Fitting a minibinder to a sheet of mixed charge on a Streptomyces thioesterase domain

A β-sheet offers a binder little to enclose. At this site on a thioesterase domain-containing protein from Streptomyces, arginines and glutamates lay beside exposed leucines and valines, so a partner had to cover nonpolar surface while accommodating both signs of charge. Structures and changes in binding were all computed, and nothing was measured in the laboratory.

The target sequence was: MLETTPPPTRPVRLRGLAPDGADTSGRRMLVGLADGTVPDPPAARTLALPPATSWLPGLVVCETSFDAALTLTPGVVFGGWIACLVDHFAGLVMLSAIPDGTGFLTAGLSVDYHAPLLPGPVRIETVLTSCSTRRAVAEVRFAQNGTRACTGTVEQIIHRTTGRQTERGTCATAN

The starting minibinder, of 63 residues, was: LEEKLFRRFAGVDEPDPEDRAFAQRIIDAIRRFAAEQGATSDDDIERLLRSGAEFNLSSLLDA

Backbone model:
């Protein structure tokens, strides 16, 4: 699927995804992260990345409270850490949707800061907006204090891992 | 159902067209998931979401 120009009344087609009822390694990872049977990846621990609150294939929602310890400018959460969250949740939404035998890596990350993000309650929503067998795009939105404080877009490259059966082709880096 | 989900996922005091489009993409994802589970009416979708404890799906309905 090198080019698709969908009609304006329909969203871009999502292709190459696992059926919603399928038992995939990505979905098992999400369940294990939520119930504590799978440890957080080292980067998630080091960066204090919050967990997903709920998900279904193609959608991840996090409702959390940002800690004042994550501020760099007084009273303002560090924007670089926000970019880490954008990439993190885009990886989780991919885990919710990709079939076994595929991995993904972040190829592009864009973040727009519309207002400062502050310590306190925040809602982060991530939607898979397009997908082919080779590329995916996820969109992330941070809502806080009644405003759209931050939006992000993540492009990921999808590759097959089963032809080689190697651990080097895992999806861990984009998560 | 759609009005409830919209209020939850518009998530801002004064939704502009971009906020509405984003909320609609979320609602579309929910409806796609529900349809593949055999739930197409709003009552069936809400019932499905409330029964989906393993993914905390009921939180998608509750504020």
């Amino acid at each position: 699927m090198l080019e698709t120009t969908p009609p304006p009344t329909r969203p871009v087609r999502l292709r190459g995804l696992a059926p919603d009822g399928a038992d995939t390694s990505g979905r098992r990872m999400l369940v294990g992260l939520a119930d504590g049977t799978v440890p957080d990846p080292p980067a998630a621990r080091t960066l204090a990345l919050p967990p997903a609150t709920s998900w279904l294939p193609g959608l991840v929602v996090c409702e959390t409270s940002f800690d004042a310890a994550l501020t760099l400018t007084p009273g303002v959460v560090f924007g670089g850490w926000i970019a880490c969250l954008v990439d993190h949740f885009a990886g989780l939404v991919m885990l919710s949707a990709i079939p076994d035998g595929t991995g993904f890596l972040t190829a592009g990350l864009s973040v727009d800061y519309h207002a400062p993000l502050l310590p306190g309650p925040v809602r982060i929503e991530t939607v898979l907006t397009s997908c082919s067998t080779r590329r995916a795009v996820a969109e992330v939105r941070f809502a806080q204090n009644g405003t759209r404080a931050c939006t992000g877009t993540v492009e990921q490259i999808i590759h097959r891992t089963t032809g080689r059966q190697t651990e080097r082709g895992t999806c861990a880096t984009a998560n | 159902l759609e009005e409830k989900l919209f209020r939850r996922f518009a998530g801002v005091d004064e939704p502009d067209p971009e906020d509405r489009a984003f909320a609609q993409r979320i609602i579309d994802a929910i409806r796609r998931f529900a349809a593949e589970q055999g739930a197409t009416s709003d009552d069936d979708i809400e019932r499905l979401l409330r029964s989906g404890a393993e993914f905390n799906l009921s939180s998608l309905l509750d504020a």

The binder's first helix lay against target Arg123 and Glu125, and its second ran from target Arg148 past Val127 to Leu56. Every edit below is to the binder, and each design was compared with the parent, the best design up to that point.

With Glu18Arg+Arg32Met, the modelled interface deteriorated sharply, and no reliable pose emerged. Glu18, on the second helix, had formed a salt bridge with target Arg148, whereas Arg32 had only grazed the target. Placing one arginine beside another plausibly caused repulsion, although the edits were not separated.

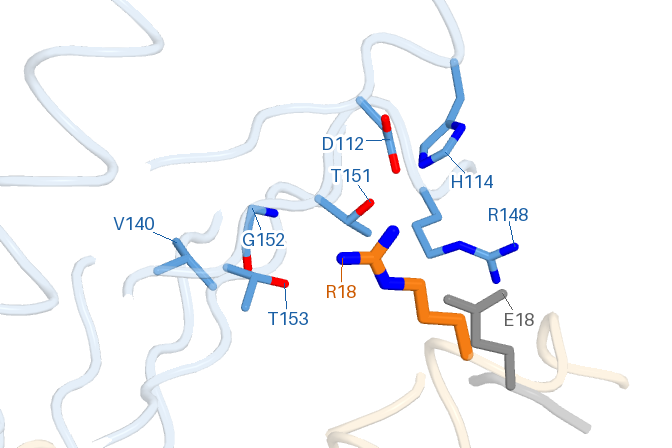
Glu18Arg is overlaid on the parent's pose near target Arg148, with the old side chain gray, the new one orange and target residues blue. Each close-up shows one of several predicted models, with close polar atoms joined by dashes; a bond that most other predictions lack is treated as absent in the text.

Phe33Tyr+Phe55Met improved the modelled interface and became the parent. Tyr33 kept the second helix against target Leu56 and Pro57. In a binder loop, Phe55 had rested on target Val31 and Trp55; Met55 packed on Trp55 and Leu56 and made a backbone-to-backbone hydrogen bond with Trp55, while binder Glu54 took over Val31. The flexible methionine may have let the main chains approach, though either edit could have contributed.

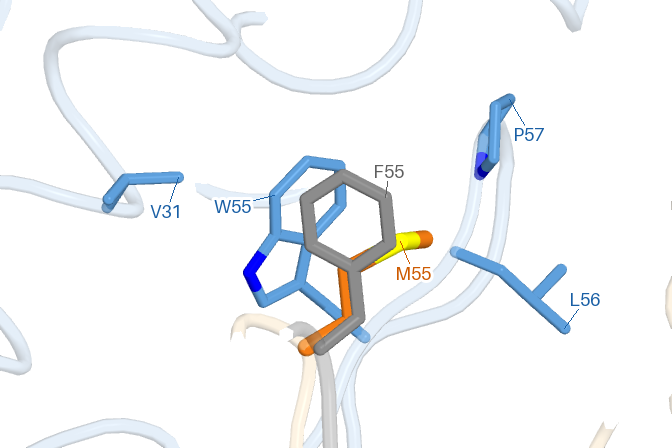
Phe55Met is shown with target Val31, Trp55, Leu56 and Pro57.

Gly11Gln+Val12Ser+Asp13Leu+Tyr33Val was expected to be a much weaker binder and could not be placed with confidence. In the loop after the first helix, Val12 had covered target Gly146, Thr147 and Arg148, and Asp13 had bonded to Gly146 through its backbone. Shrinking Val12 and Tyr33 probably removed useful packing at both ends of the site.

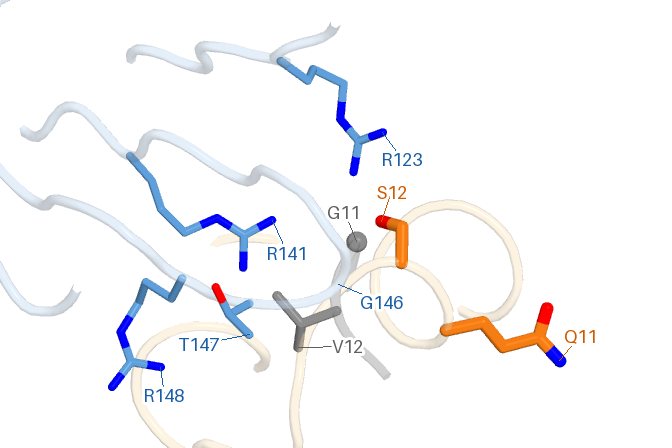
Val12Ser and Gly11Gln are overlaid on the parent's pose near target Arg141, Gly146, Thr147 and Arg148.

The modelled interface also deteriorated greatly with Phe9Leu+Asp19Asn+Ile26Val+Arg32His, leaving no trustworthy pose. Phe9 had packed on target Glu125, Asp19 had paired with target Arg141 and Arg148, and Ile26 had covered target Leu59, Glu125 and Val127. Either the lost charge or the smaller hydrophobic side chains could have been responsible.

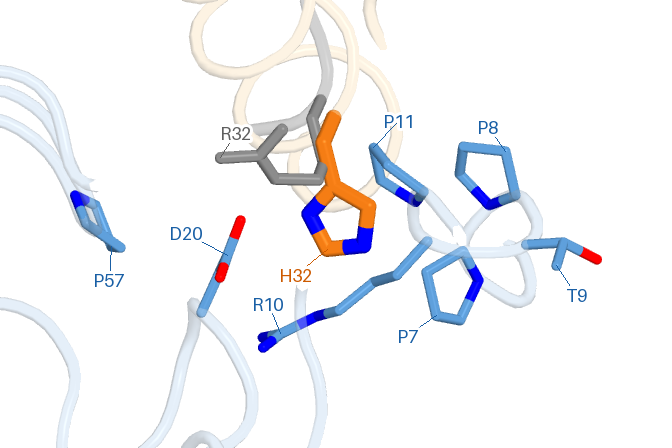
Arg32His is shown with target residues including Asp20 and Pro57.

Gly11Asp+Ala29Ile was expected to be a stronger binder and was carried forward. Both positions had previously made only glancing contact. Asp11 now formed salt bridges with target Arg123 and Arg141, albeit near the like charge of Glu125, and Ile29 reached from the second helix to target Leu56 and Leu59. Charge pairing and added nonpolar burial were both credible explanations.

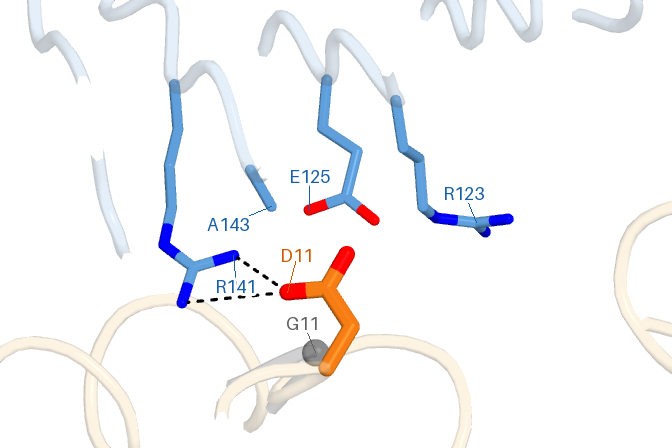
Gly11Asp is shown with target Arg123, Glu125, Arg141 and Ala143.

Arg8Gly+Asp16Glu+Arg25His+Leu57Lys made the modelled interface deteriorate severely. Gly8 gave up the arginine's salt bridge to target Glu63 and its packing on Arg123. His25 still packed against the sheet but lacked the bridge to target Glu139, and Lys57 scarcely reached target Leu56. Only Glu16 preserved its predecessor's role, pairing with target Arg148, so the losses may have accumulated.

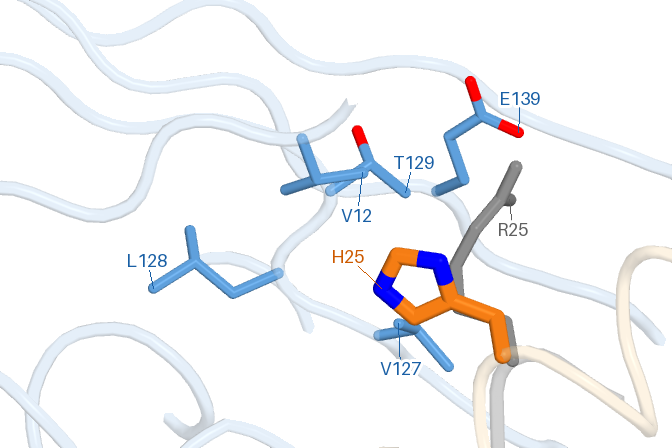
Arg25His is shown with target Val12, Val127, Thr129 and Glu139.

Glu18Ser left the modelled interface essentially unchanged, and the parent was kept. The salt bridge and packing with target Arg148 gave way to a hydrogen bond with target Arg141. The negative charge here thus seemed dispensable, perhaps because binder Asp16 and Asp19 also served Arg148.

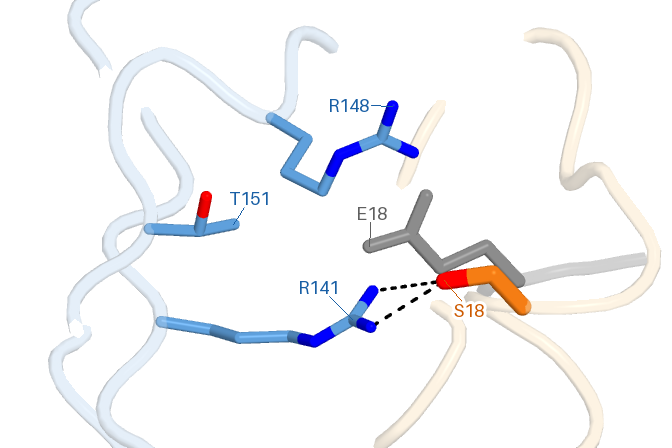
Glu18Ser is shown with target Arg141, Arg148 and Thr151.

A far weaker binder was expected from Ile29Val+Asn56Phe. The shorter Val29 touched target Gly58 instead of Leu56 and Leu59. In the binder loop, Phe56 gained packing along target Ser54 to Leu56 and a backbone hydrogen bond to Ser54, but lost the asparagine's bond to the backbone of Thr53. The added bulk apparently failed to compensate for these losses.

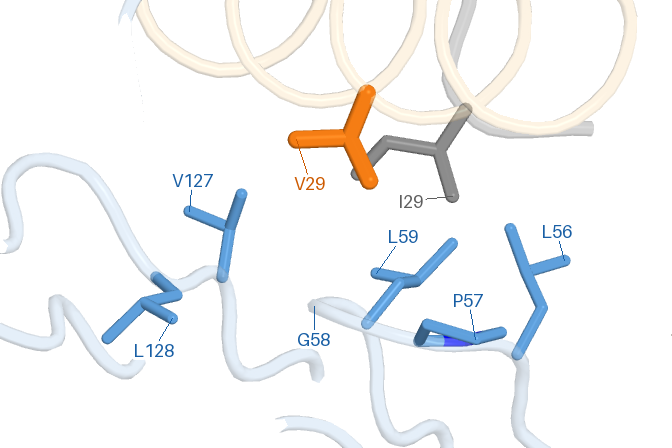
Ile29Val is shown with target Leu56, Gly58, Leu59 and Val127.

The single edit Phe22Trp improved the modelled interface, giving a new parent. Phe22, on the second helix, had lain across target Glu125, Val127 and Arg141. Tryptophan kept those contacts, extended to Glu139 and hydrogen-bonded to Glu125. Its indole, a broad ring carrying an NH donor, appeared well suited to a patch where valine lies among charged side chains. The gain came even though binder Asp11 lost its bridge to target Arg123.

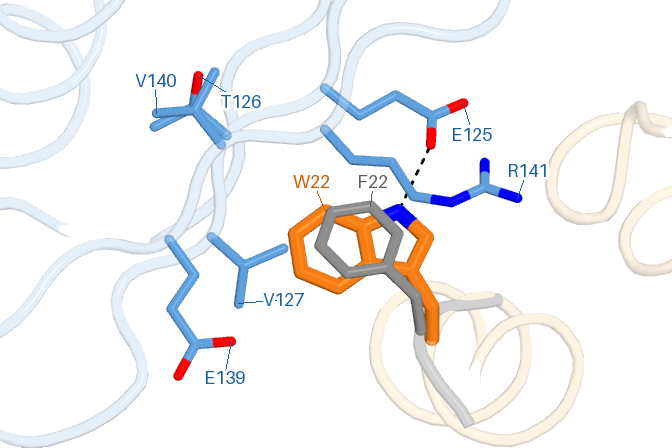
Phe22Trp is shown with target Glu125, Val127, Glu139 and Arg141.

Glu54Gln+Leu60Phe was expected to bind about as well as the parent and was not retained. Gln54 packed on target Val31 as the glutamate had, suggesting that this contact needed no charge. Phe60, on the last helix, spread from target Leu56 to Ser54 and Leu59 without evident benefit.

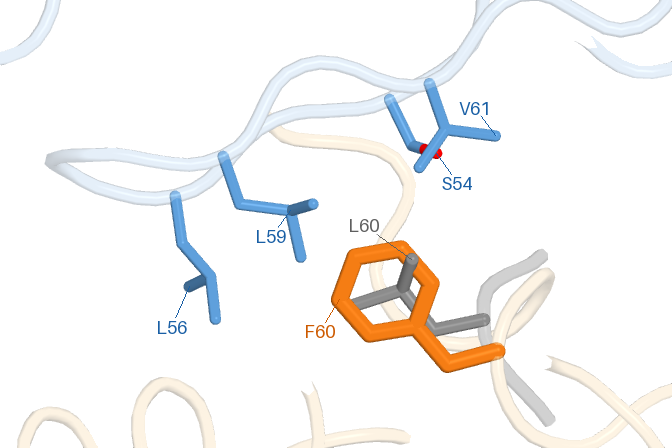
Leu60Phe is shown with target Ser54, Leu56, Leu59 and Val61.

After Arg32Ala the modelled interface held steady, and the parent stayed. By this stage Arg32 had a salt bridge to target Asp20 and a hydrogen bond to the backbone of Pro57, and alanine made neither. Polar contacts at an interface's rim compete with water, which may explain why these were worth little.

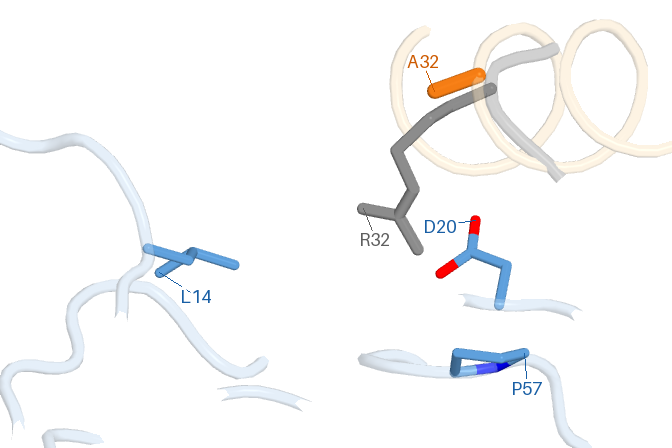
Arg32Ala is shown with target Leu14, Asp20 and Pro57.

Glu2Gln+Asp11Gly+Asp44Glu+Gly52Asn was expected to be a stronger binder and replaced the parent. Positions 2, 44 and 52 had no consistent target contact before or after, and Asp11 had by now been merely brushing target Ala143. With glycine restored, binder Phe9 and Ala10 made backbone hydrogen bonds to target Arg141, and binder Val12 regained Arg148. Glycine may have let the loop settle, though the distant edits could also have mattered.

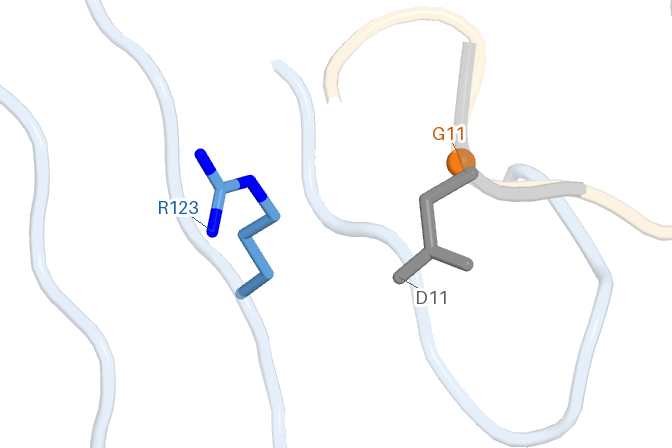
Asp11Gly is shown with target Arg123.

With Asp19Glu+Leu57Tyr, the modelled interface deteriorated markedly. The pose shifted, Glu19 failed to reproduce the salt bridges to target Arg141 and Arg148, and Tyr57 lost the leucine's contact with target Leu56. The backbone bonds from binder Phe9 and Ala10 to Arg141 also disappeared. Position 19 may require the right length as well as the right charge, but the tyrosine could equally have displaced the binder.

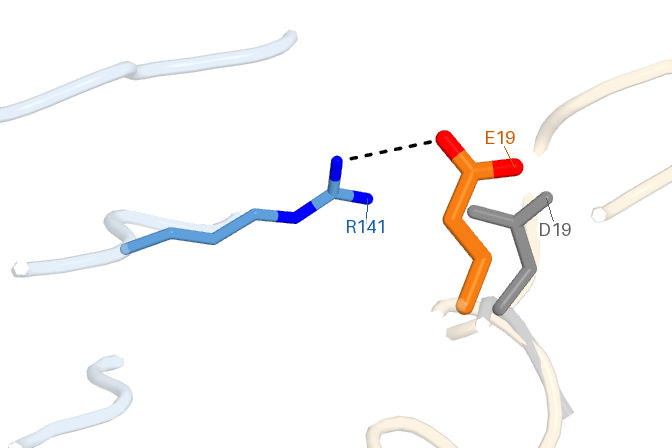
Asp19Glu is shown with target Arg141, the old binder laid onto the new pose.

Ile26Phe+Leu60Ile was expected to be a much weaker binder. Phe26 touched target Leu59, Glu125 and Val127 just as isoleucine had, and position 60 made only marginal contact in either form. The contacts did not account for so large a loss.

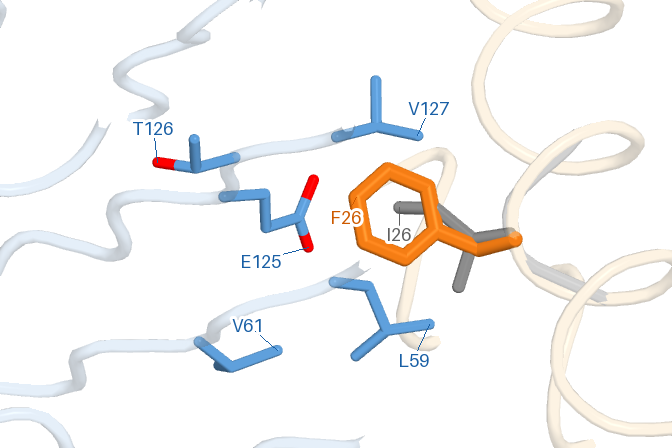
Ile26Phe is shown with target Leu59, Val61, Glu125 and Val127.

Ala10Ser+Arg25Met made no appreciable difference to the modelled interface and was set aside. Ser10 kept the backbone hydrogen bond to target Arg141. Met25 lost the salt bridge to target Glu139 but still covered Val127 and Thr129, suggesting that the arginine's long aliphatic stem mattered more than its charge.

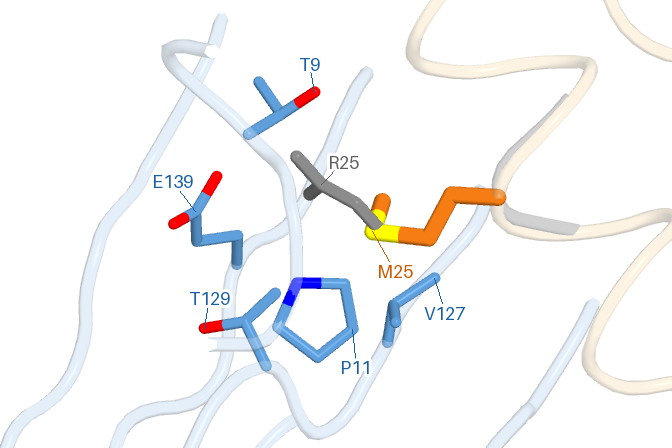
Arg25Met is shown with target Val127, Thr129 and Glu139.

Ala10Gln+Ile26Tyr caused the modelled interface to deteriorate steeply, with no dependable pose. Ala10 had bonded through its backbone to target Arg141, and Ile26 had sat on target Leu59, Glu125 and Val127. Both replacements were larger and more polar, and either might have disturbed a close fit.

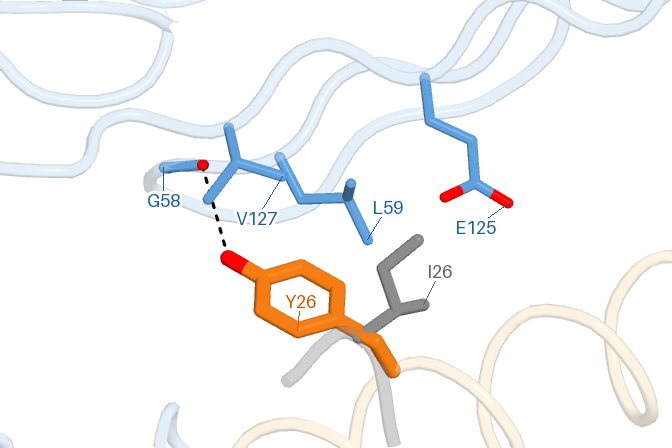
Ile26Tyr is shown with target Gly58, Leu59, Glu125 and Val127.

The best design overall carried Glu2Gln+Phe22Trp+Ala29Ile+Phe33Tyr+Asp44Glu+Gly52Asn+Phe55Met, with position 11 back at glycine. Its interface was confidently modelled, and it was expected to be a far stronger binder than the starting design.

Its sequence was: LQEKLFRRFAGVDEPDPEDRAWAQRIIDIIRRYAAEQGATSDDEIERLLRSNAEMNLSSLLDA

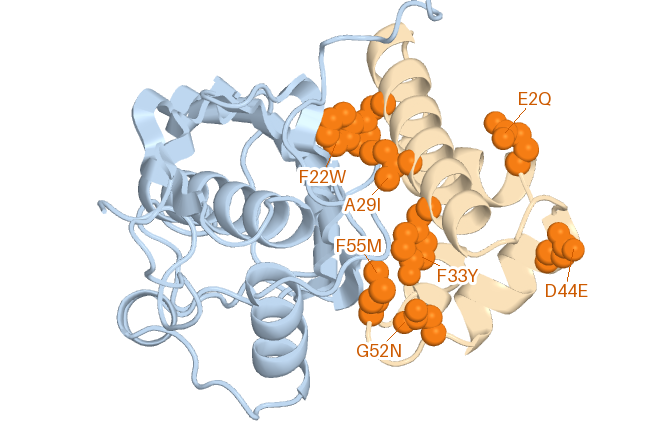
The whole final complex is shown with the target pale blue, the binder pale orange and the side chains that differ from the start as orange spheres.

For this target, the predictions favored a second helix that matched the sheet's mixed chemistry: Asp19 facing target Arg141 and Arg148, Trp22 covering target Val127 while bonding to Glu125, and Ile26, Ile29 and Tyr33 over the nonpolar stretch from target Val127 to Leu56 and Pro57. On one flank, they favored Arg8 near target Glu63, Phe9 and a small residue at position 10 bonding through the backbone to target Arg141, and Gly11 followed by a nonpolar Val12. On the other, they favored Met55, Asn56 and Leu57 along target Thr53 to Leu56. Of these preferences, only Trp22 was established by an edit made alone.

Charge appeared optional at binder positions 18, 25, 32 and 54. The predictions argued against a positive charge facing target Arg148, against shortening Ile29, and against replacing Asp19, Ile26 or Leu57, although each of these changes was tested only alongside others.